Minibinder design against a FliG middle domain-containing protein

The target is the flagellar motor switch protein FliG middle domain-containing protein from the Bacillus cereus group.

Target sequence: MNLKETCTLLMSHPKIKDILFDVITNRTIKVQAVFLSHVSYRDAGRYLEGLTERKRYDVCKQIAELHRIPKWEMQQIIKEIVDEVNVRVNHGVKKDYYSRSKVSAQDTMNGLYRELSPKLKAEMEESVAEEGIHMR

Starting binder sequence: GLTEEERERIRRDMRRLRKQIRFLRRLLKAAEEAKEDVEEAIDEAEDVDEEVMDEAKDLDLLIRVAIVGINFGILILNKRLRRNEEELEEDEQ

Backbone model:
């Protein structure tokens, strides 16, 4: 799965999307630009509308210069964002992020599991075999 | 108050939720172990083709995204389970 597919998957869930936007707004302009370059134009536009005009200009300028950033650095940036989102979810982020959700817990769990499970299981099994770890 | 049929339905839903949470927790543990294994392989790699290294890093990121999803699912299911527990407790009082 490439970076664009990875970010699109994260943005597909409204509560995770809200957490993501909150996470990146406290990061550098470069981090924001890298993330926004891997999401839909609609989602990027929505985020940019919430910024001050000066920050919006700075982020857009950085997006125009992203061709100078190697893939490994963009991967590292996205990894750090994902890790922060996970920390917030795992620690039970404040209920104002979840109070507006209309999606049932069942539908959310089924959607996430269905989207990730077959590919994740195959990738995890391949990784374990390559490292020589006994798998049951 | 709740009828006995309604209480039984809530108890069945709670048993189903507990099974789903148990499954997701096992999946979470497997995902965390796989992440650590991949990261160890990345750290120990020498003389590895850059494309192979990039694929390993892509896999690490994929596993981290899956962990977010699993943790979020567990959180939501636990909230639903607690609501069902509270509903049964309030009916007893």
């Amino acid at each position: 799965m490439n970076l664009k597919e990875t970010c699109t998957l994260l943005m597909s869930h409204p509560k995770i999307k809200d957490i993501l936007f909150d996470v990146i707004t406290n990061r550098t302009i470069k981090v924001q630009a890298v993330f926004l370059s891997h999401v839909s134009y609609r989602d990027a536009g929505r985020y940019l509308e919430g910024l001050t005009e000066r920050k919006r200009y700075d982020v857009c300028k950085q997006i125009a210069e992203l061709h100078r950033i190697p893939k490994w650095e963009m991967q590292q940036i996205i990894k750090e964002i994902v890790d922060e989102v996970n920390v917030r979810v795992n620690h039970g982020v404040k209920k104002d992020y979840y109070s507006r959700s209309k999606v049932s817990a069942q539908d959310t769990m089924n959607g996430l599991y269905r989207e990730l499970s077959p590919k994740l299981k195959a990738e995890m099994e391949e990784s374990v075999a390559e490292e020589g770890i006994h798998m049951r | 108050g709740l009828t006995e049929e309604e209480r039984e339905r809530i108890r069945r839903d709670m048993r189903r939720l507990r099974k789903q949470i148990r499954f997701l927790r096992r999946l979470l543990k497997a995902a965390e172990e796989a992440k650590e294994d991949v990261e160890e392989a990345i750290d120990e790699a020498e003389d590895v083709d850059e494309e192979v290294m990039d694929e390993a890093k892509d896999l690490d990121l994929l596993i981290r995204v899956a962990i977010v999803g699993i943790n979020f699912g567990i959180l939501i299911l636990n909230k639903r389970l607690r609501r069902n527990e509270e509903e049964l407790e309030e009916d007893e009082q």

All structures, contacts and outcomes described here are computed predictions, and none is an experimental measurement.

Mutant 1. The first mutation is G69→L, in the binder's second helix, where glycine only grazes target L112. Predicted affinity increases. The binder shifts, the leucine settles against target L9, H13 and L112, and binder V68 reaches target L10. A nonpolar side chain probably fills space that glycine leaves empty, and leucine also suits a helix better. This mutant becomes the baseline.

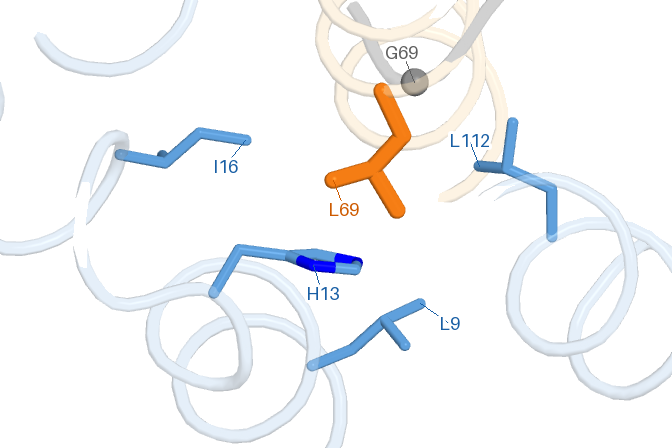
G69→L near target L9, H13, I16 and L112, with the old residue in gray, the new side chain in orange and target residues in blue. Throughout, dashed lines are the polar contacts of just the one model drawn; the text counts only contacts that most of the models share.

Mutant 2. K79→L replaces a second-helix lysine that rests against target Y98. The prediction is essentially unchanged. The pose moves, but leucine still meets Y98, which suggests that the aromatic ring needs only some hydrocarbon to lean on, with or without a charge. The baseline keeps lysine.

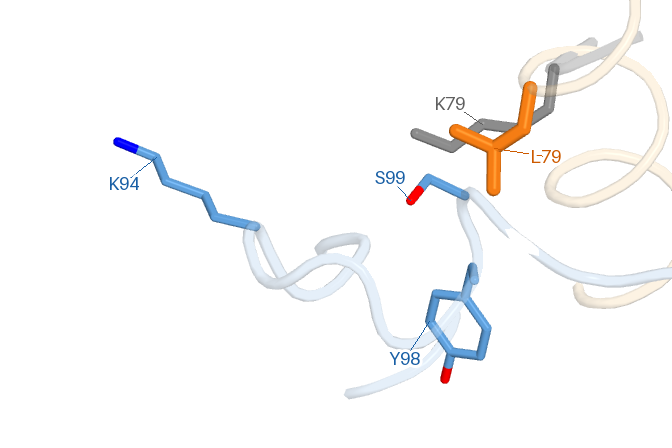
K79→L with target K94, Y98 and S99.

Mutant 3. Binder L61, in the second helix, lies against target Q75, I78 and K79, and the mutation is L61→E. Predicted affinity decreases sharply. The mutant has no reliable placement on the target, so its contacts cannot be read. The likely problem is the cost of burying a carboxylate against a largely nonpolar surface, even with a target lysine nearby. Leucine stays.

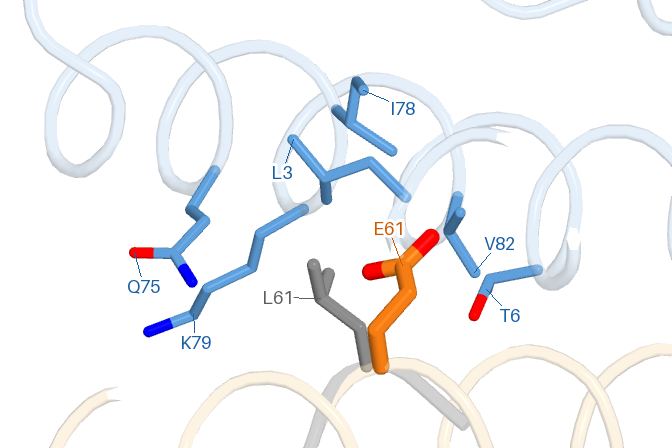
L61→E laid onto the earlier design's pose, among target L3, T6, Q75, I78, K79 and V82.

Mutant 4. L69→V and L77→Q are made together in the second helix. Binder L69 touches target L9, H13 and L112, while L77 has no consistent partner in this baseline. The pair comes out far behind in the prediction. In a shifted pose, valine meets target M109 and L112 but leaves L9 and H13, and glutamine just brushes target Q106. New contacts from binder L27 to target Y113 and binder I76 to target Y98 do not compensate. Valine may be too short to do leucine's job, though the two mutations cannot be separated. Both are dropped.

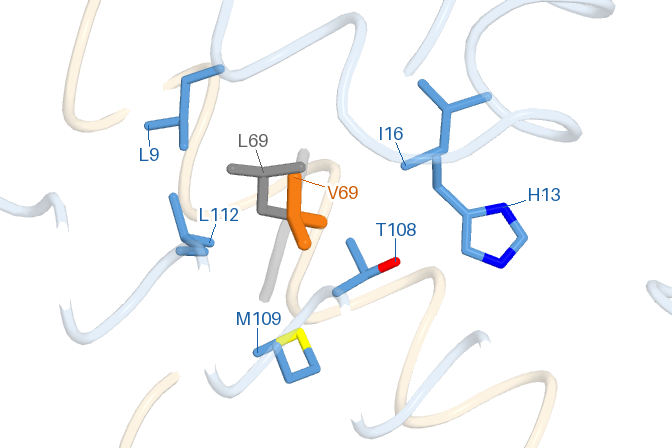
L69→V with target L9, H13, I16, T108, M109 and L112.

Mutant 5. K57→R exchanges one positive side chain for another at a second-helix position that touches target Q75. This mutant comes out ahead in the prediction. The binder repositions, and arginine contacts target W72 as well as Q75. Its longer reach and flat guanidinium group, a good partner for a tryptophan ring, plausibly account for the gain. R57 joins the baseline.

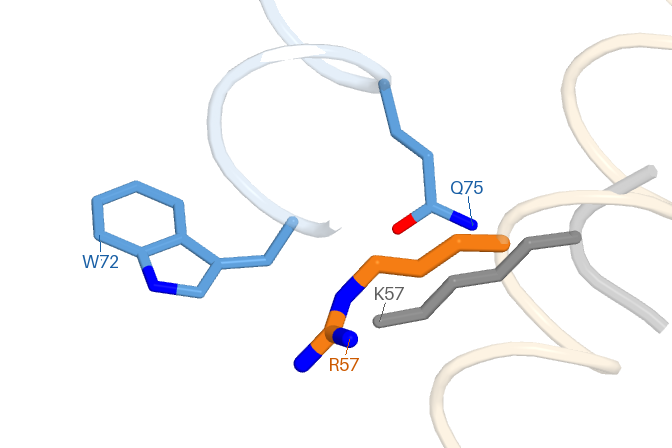
K57→R beside target W72 and Q75.

Mutant 6. V65→F and R80→Y place two aromatic residues on the second helix. Binder V65 sits among target T6, L9, L10 and V82, whereas R80 makes only glancing contact with target A105. Predicted affinity decreases steeply, and no dependable pose emerges. A phenyl ring may be too large for the space around valine, but the tyrosine could also contribute. Neither is kept.

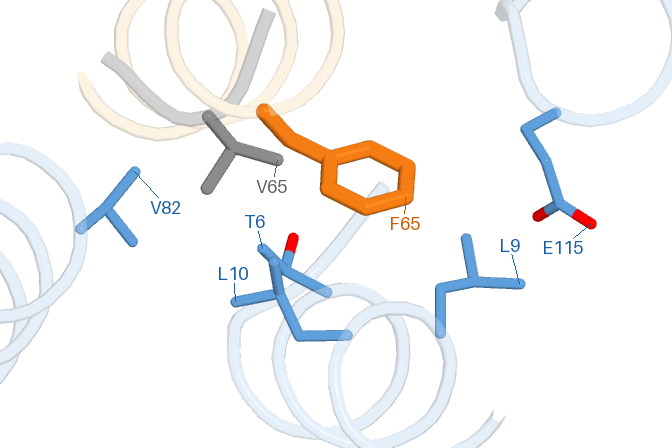
V65→F with target T6, L9, L10, V82 and E115.

Mutant 7. Binder D58, also in the second helix, forms a salt bridge with target K71 and a hydrogen bond with target Q75. With D58→N, the design falls far behind in the prediction and its binding mode becomes uncertain. Asparagine is nearly the same size and can still form hydrogen bonds, so the missing negative charge is the likeliest cause. The baseline retains aspartate.

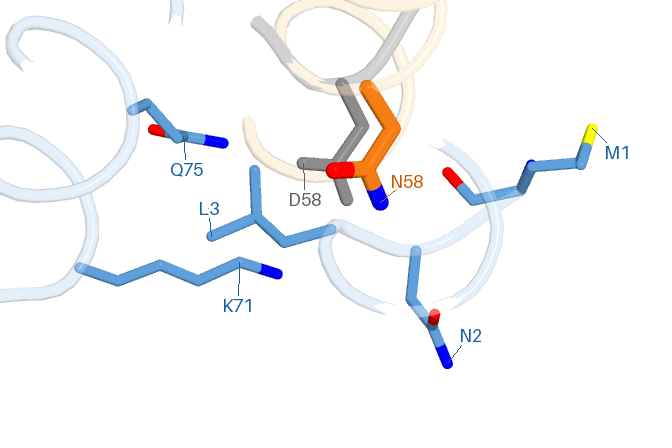
D58→N laid onto the earlier design's pose, with target M1, N2, L3, K71 and Q75.

Mutant 8. V65→R changes only the binder valine enclosed by target T6, L9, L10 and V82. The result is a large decrease in predicted affinity, with no trustworthy pose. Arginine brings both bulk and charge to a mostly hydrophobic site. Excess size would fit this result and the earlier one with phenylalanine, and burying a charge probably adds to the cost. Valine remains.

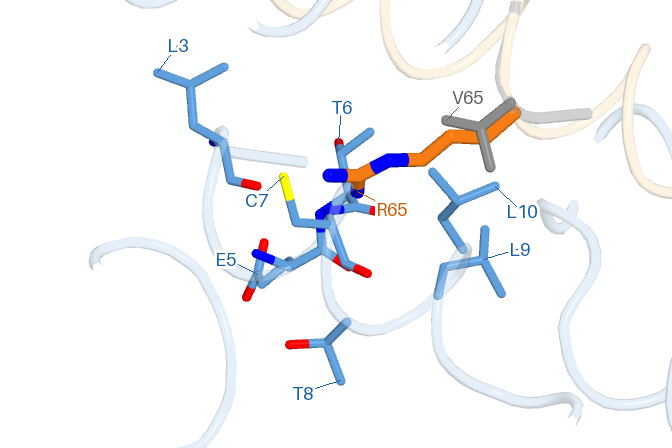
V65→R laid onto the earlier design's pose, near target L3, T6, L9 and L10.

Mutant 9. R57→I alters the binder arginine that lies against target W72 and Q75. The mutant comes out well behind in the prediction. Isoleucine keeps Q75 but no longer touches W72. Binder D54 also loses a backbone hydrogen bond with target Q75, and binder L61 loses target I78. A short, branched side chain seems to support this end of the interface less well than a long, basic one. Arginine is retained.

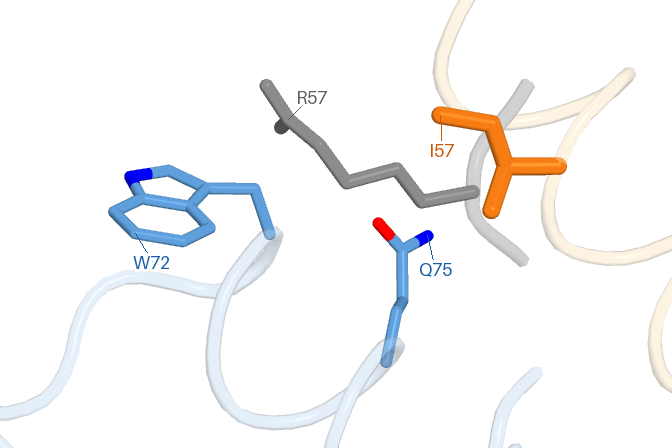
R57→I beside target W72 and Q75.

Mutant 10. I76→E puts an acid at a second-helix position where isoleucine touches target A105. Here predicted affinity increases. Glutamate forms a salt bridge with target K15, and binder N71 gains a hydrogen bond to target N90. Pairing with the lysine is apparently worth more than a small hydrophobic contact with alanine. E76 is carried into the baseline.

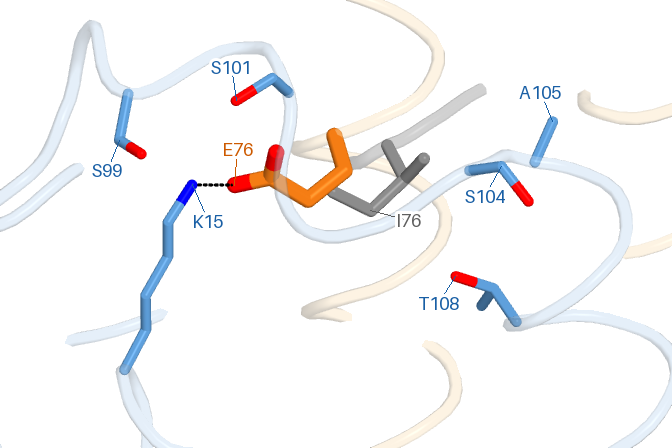
I76→E with target K15, S99, S101, S104, A105 and T108.

Mutant 11. L75→M and E76→K change neighbors in the second helix. Binder L75 lightly touches target V89, and E76 pairs with target K15. In the prediction, the double mutant comes out behind. Methionine is just as marginal at V89, lysine finds no lasting partner, and the pose moves, although binder R57 picks up a hydrogen bond to target Q75. Reversing the charge facing K15 is the more likely cause, but it is not tested alone. The baseline stands.

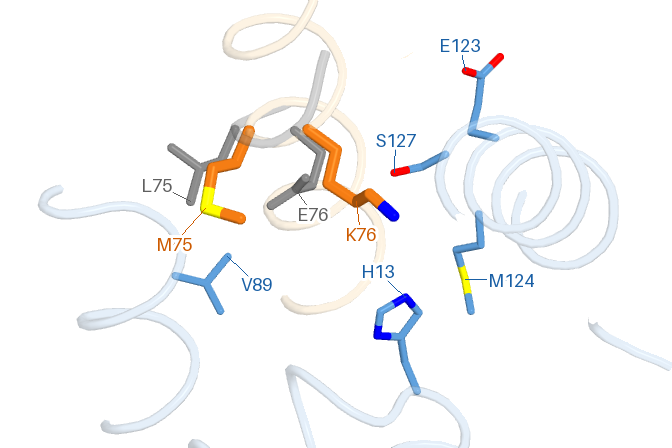
E76→K and L75→M, with the old binder laid onto the new pose and target H13, V89, E123, M124 and S127 drawn.

Mutant 12. The mutation L62→E affects a second-helix leucine in contact with target M1. Predicted affinity holds about level. Glutamate hydrogen-bonds to the backbone of target M1 and to target S117, and touches M1 and target L120, while binder A30 meets target M124. The new bonds may merely repay the cost of taking a charged group out of water. Leucine stays in the baseline.

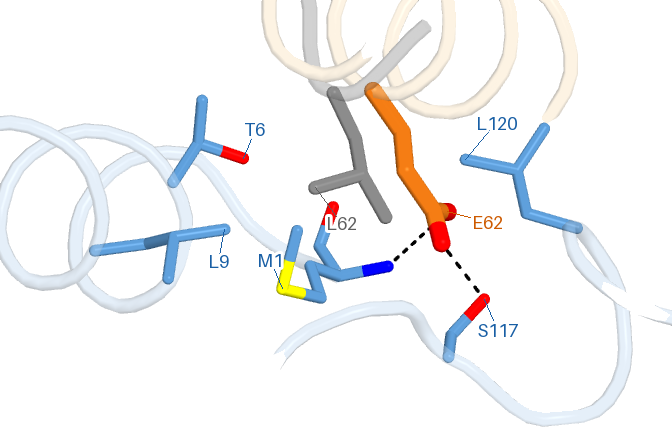
L62→E with target M1, T6, L9, S117 and L120.

Mutant 13. K19→L in the first helix is combined with V68→N in the second. Binder K19 only skims target I133, while V68 lies against target L10 and N86. Predicted affinity decreases by a wide margin. The leucine makes no stable contact. Asparagine hydrogen-bonds to the backbone of target V82 and N86 and touches target V85 and N86, but gives up L10. Those bonds may be a poor trade for hydrophobic contact, though an effect of K19→L cannot be excluded. Both mutations are discarded.

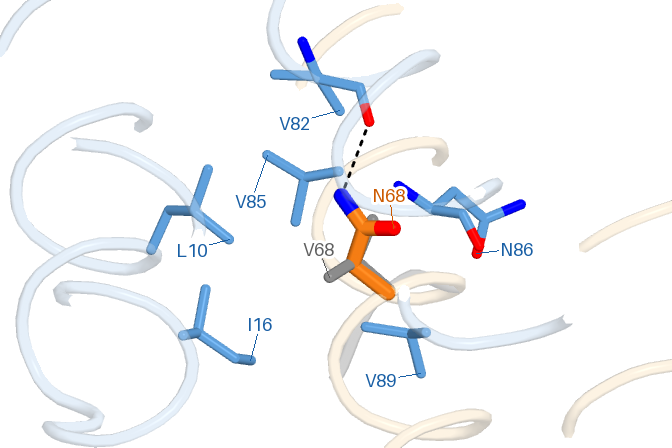
V68→N with target L10, I16, V82, V85, N86 and V89.

Mutant 14. A30→T enlarges a first-helix alanine that is in faint contact with target L120. The prediction hardly moves. Threonine has no persistent target partner, so the position probably lies at the fringe of the interface. Alanine is kept.

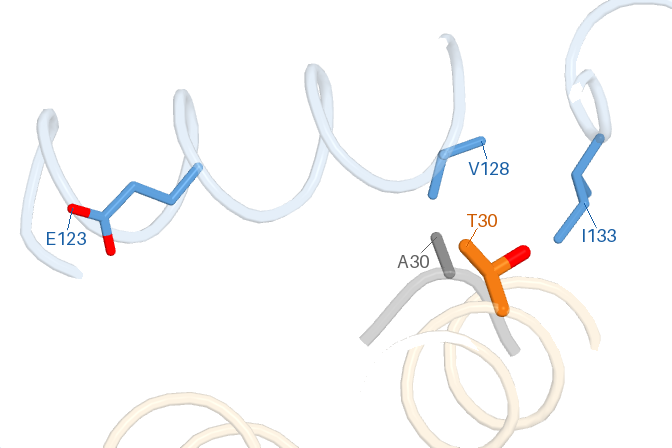
A30→T with target E123, V128 and I133.

Mutant 15. Binder R26, in the first helix, hydrogen-bonds to target S127, and the mutation is R26→K. Predicted affinity stays about the same. Lysine does not engage the target, and the pose shifts. Binder R57 gains a hydrogen bond to target Q75, while binder L24, N71 and L77 lose target M109, N90 and A105, respectively. The contacts do not explain why these losses cost so little. The baseline keeps arginine.

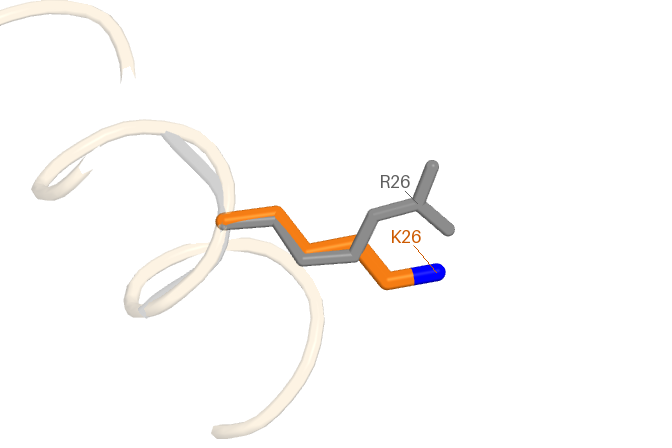
R26→K with the old binder laid onto the new pose, and no target residue close enough to be drawn.

Mutant 16. L61→I and A66→V are two modest changes in the second helix. Binder L61 contacts target Q75, I78 and K79, and A66 scarcely reaches target L116. Together they come out ahead in the prediction. Isoleucine keeps Q75 and K79 and exchanges I78 for target L3, while valine makes firm contact with L116. Binder E76 gains target Y98, and binder V65 loses target L9. A closer hydrophobic fit is the likely reason, but neither mutation can be credited alone. Both enter the baseline.

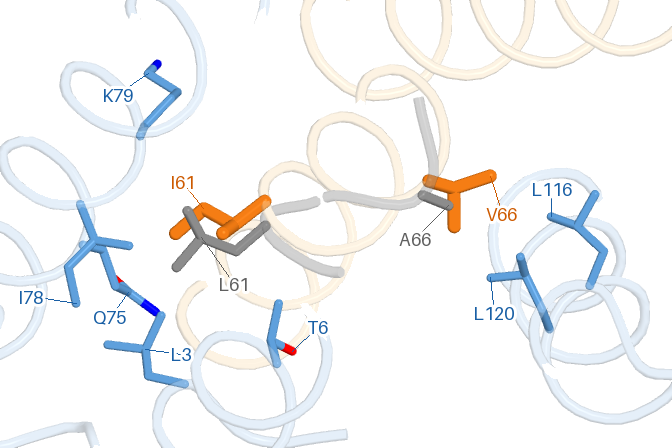
L61→I and A66→V with target L3, T6, Q75, I78, K79, L116 and L120.

Mutant 17. R57→F is paired with L69→G. Binder R57 touches target W72 and hydrogen-bonds to target Q75, and L69 rests against target L9 and H13. Predicted affinity decreases. Phenylalanine meets only Q75, glycine has no regular contact, and binder E76 leaves target Y98 as the pose shifts. Binder D54 gains a salt bridge to target K71 and a hydrogen bond to Q75, and binder V68 reaches target V85, without making up the loss. Both mutations remove side chains favored earlier, so both probably contribute. Neither is adopted.

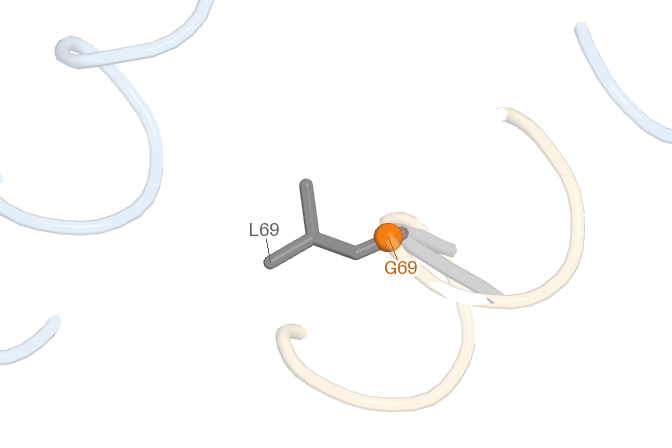
L69→G with the old binder laid onto the new pose, and no target residue close enough to be drawn.

The best design is mutant 16, which carries K57→R, L61→I, A66→V, G69→L and I76→E. It comes out far ahead of the start in the prediction, and its interface is modelled with confidence.

Final binder sequence: GLTEEERERIRRDMRRLRKQIRFLRRLLKAAEEAKEDVEEAIDEAEDVDEEVMDEARDLDILIRVVIVLINFGILELNKRLRRNEEELEEDEQ

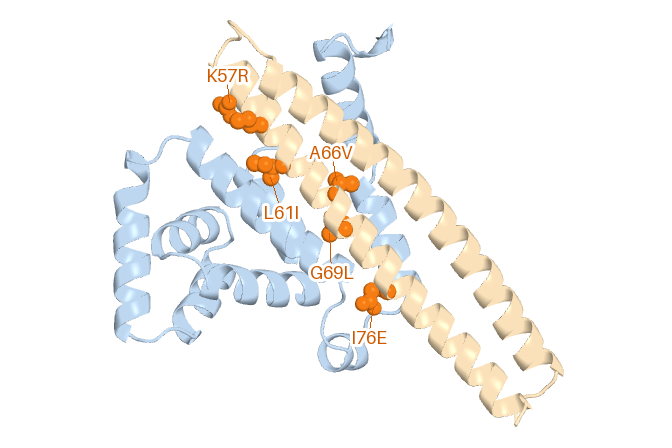
The final complex, with the target in pale blue, the binder in pale orange and the side chains that differ from the start as orange spheres.

For this target, the predictions favor an interface carried by the binder's second helix, with a hydrophobic middle and charged residues at either end. The middle takes aliphatic side chains of suitable size: isoleucine or leucine at 61 against target Q75 and K79, valine at 65 among target T6, L10 and V82, and leucine at 69 against target L9 and H13. Valine is also favored at 66, by target L116, and at 68, by target L10, though the evidence for each comes from a double mutant. At one end, the predictions favor arginine at 57 for target W72 and Q75, and aspartate at 58 for target K71. At the other, they favor glutamate at 76 for target K15.

The changes to avoid are an acid at 61, arginine at 65, isoleucine at 57 and loss of the charge at 58. Paired mutations also argue against an aromatic ring at 65, a polar residue at 68, a smaller residue at 69 and a positive charge at 76. Binder positions 26, 30, 62 and 79 tolerate the substitutions tried, and new hydrogen bonds alone are no guarantee of higher predicted affinity.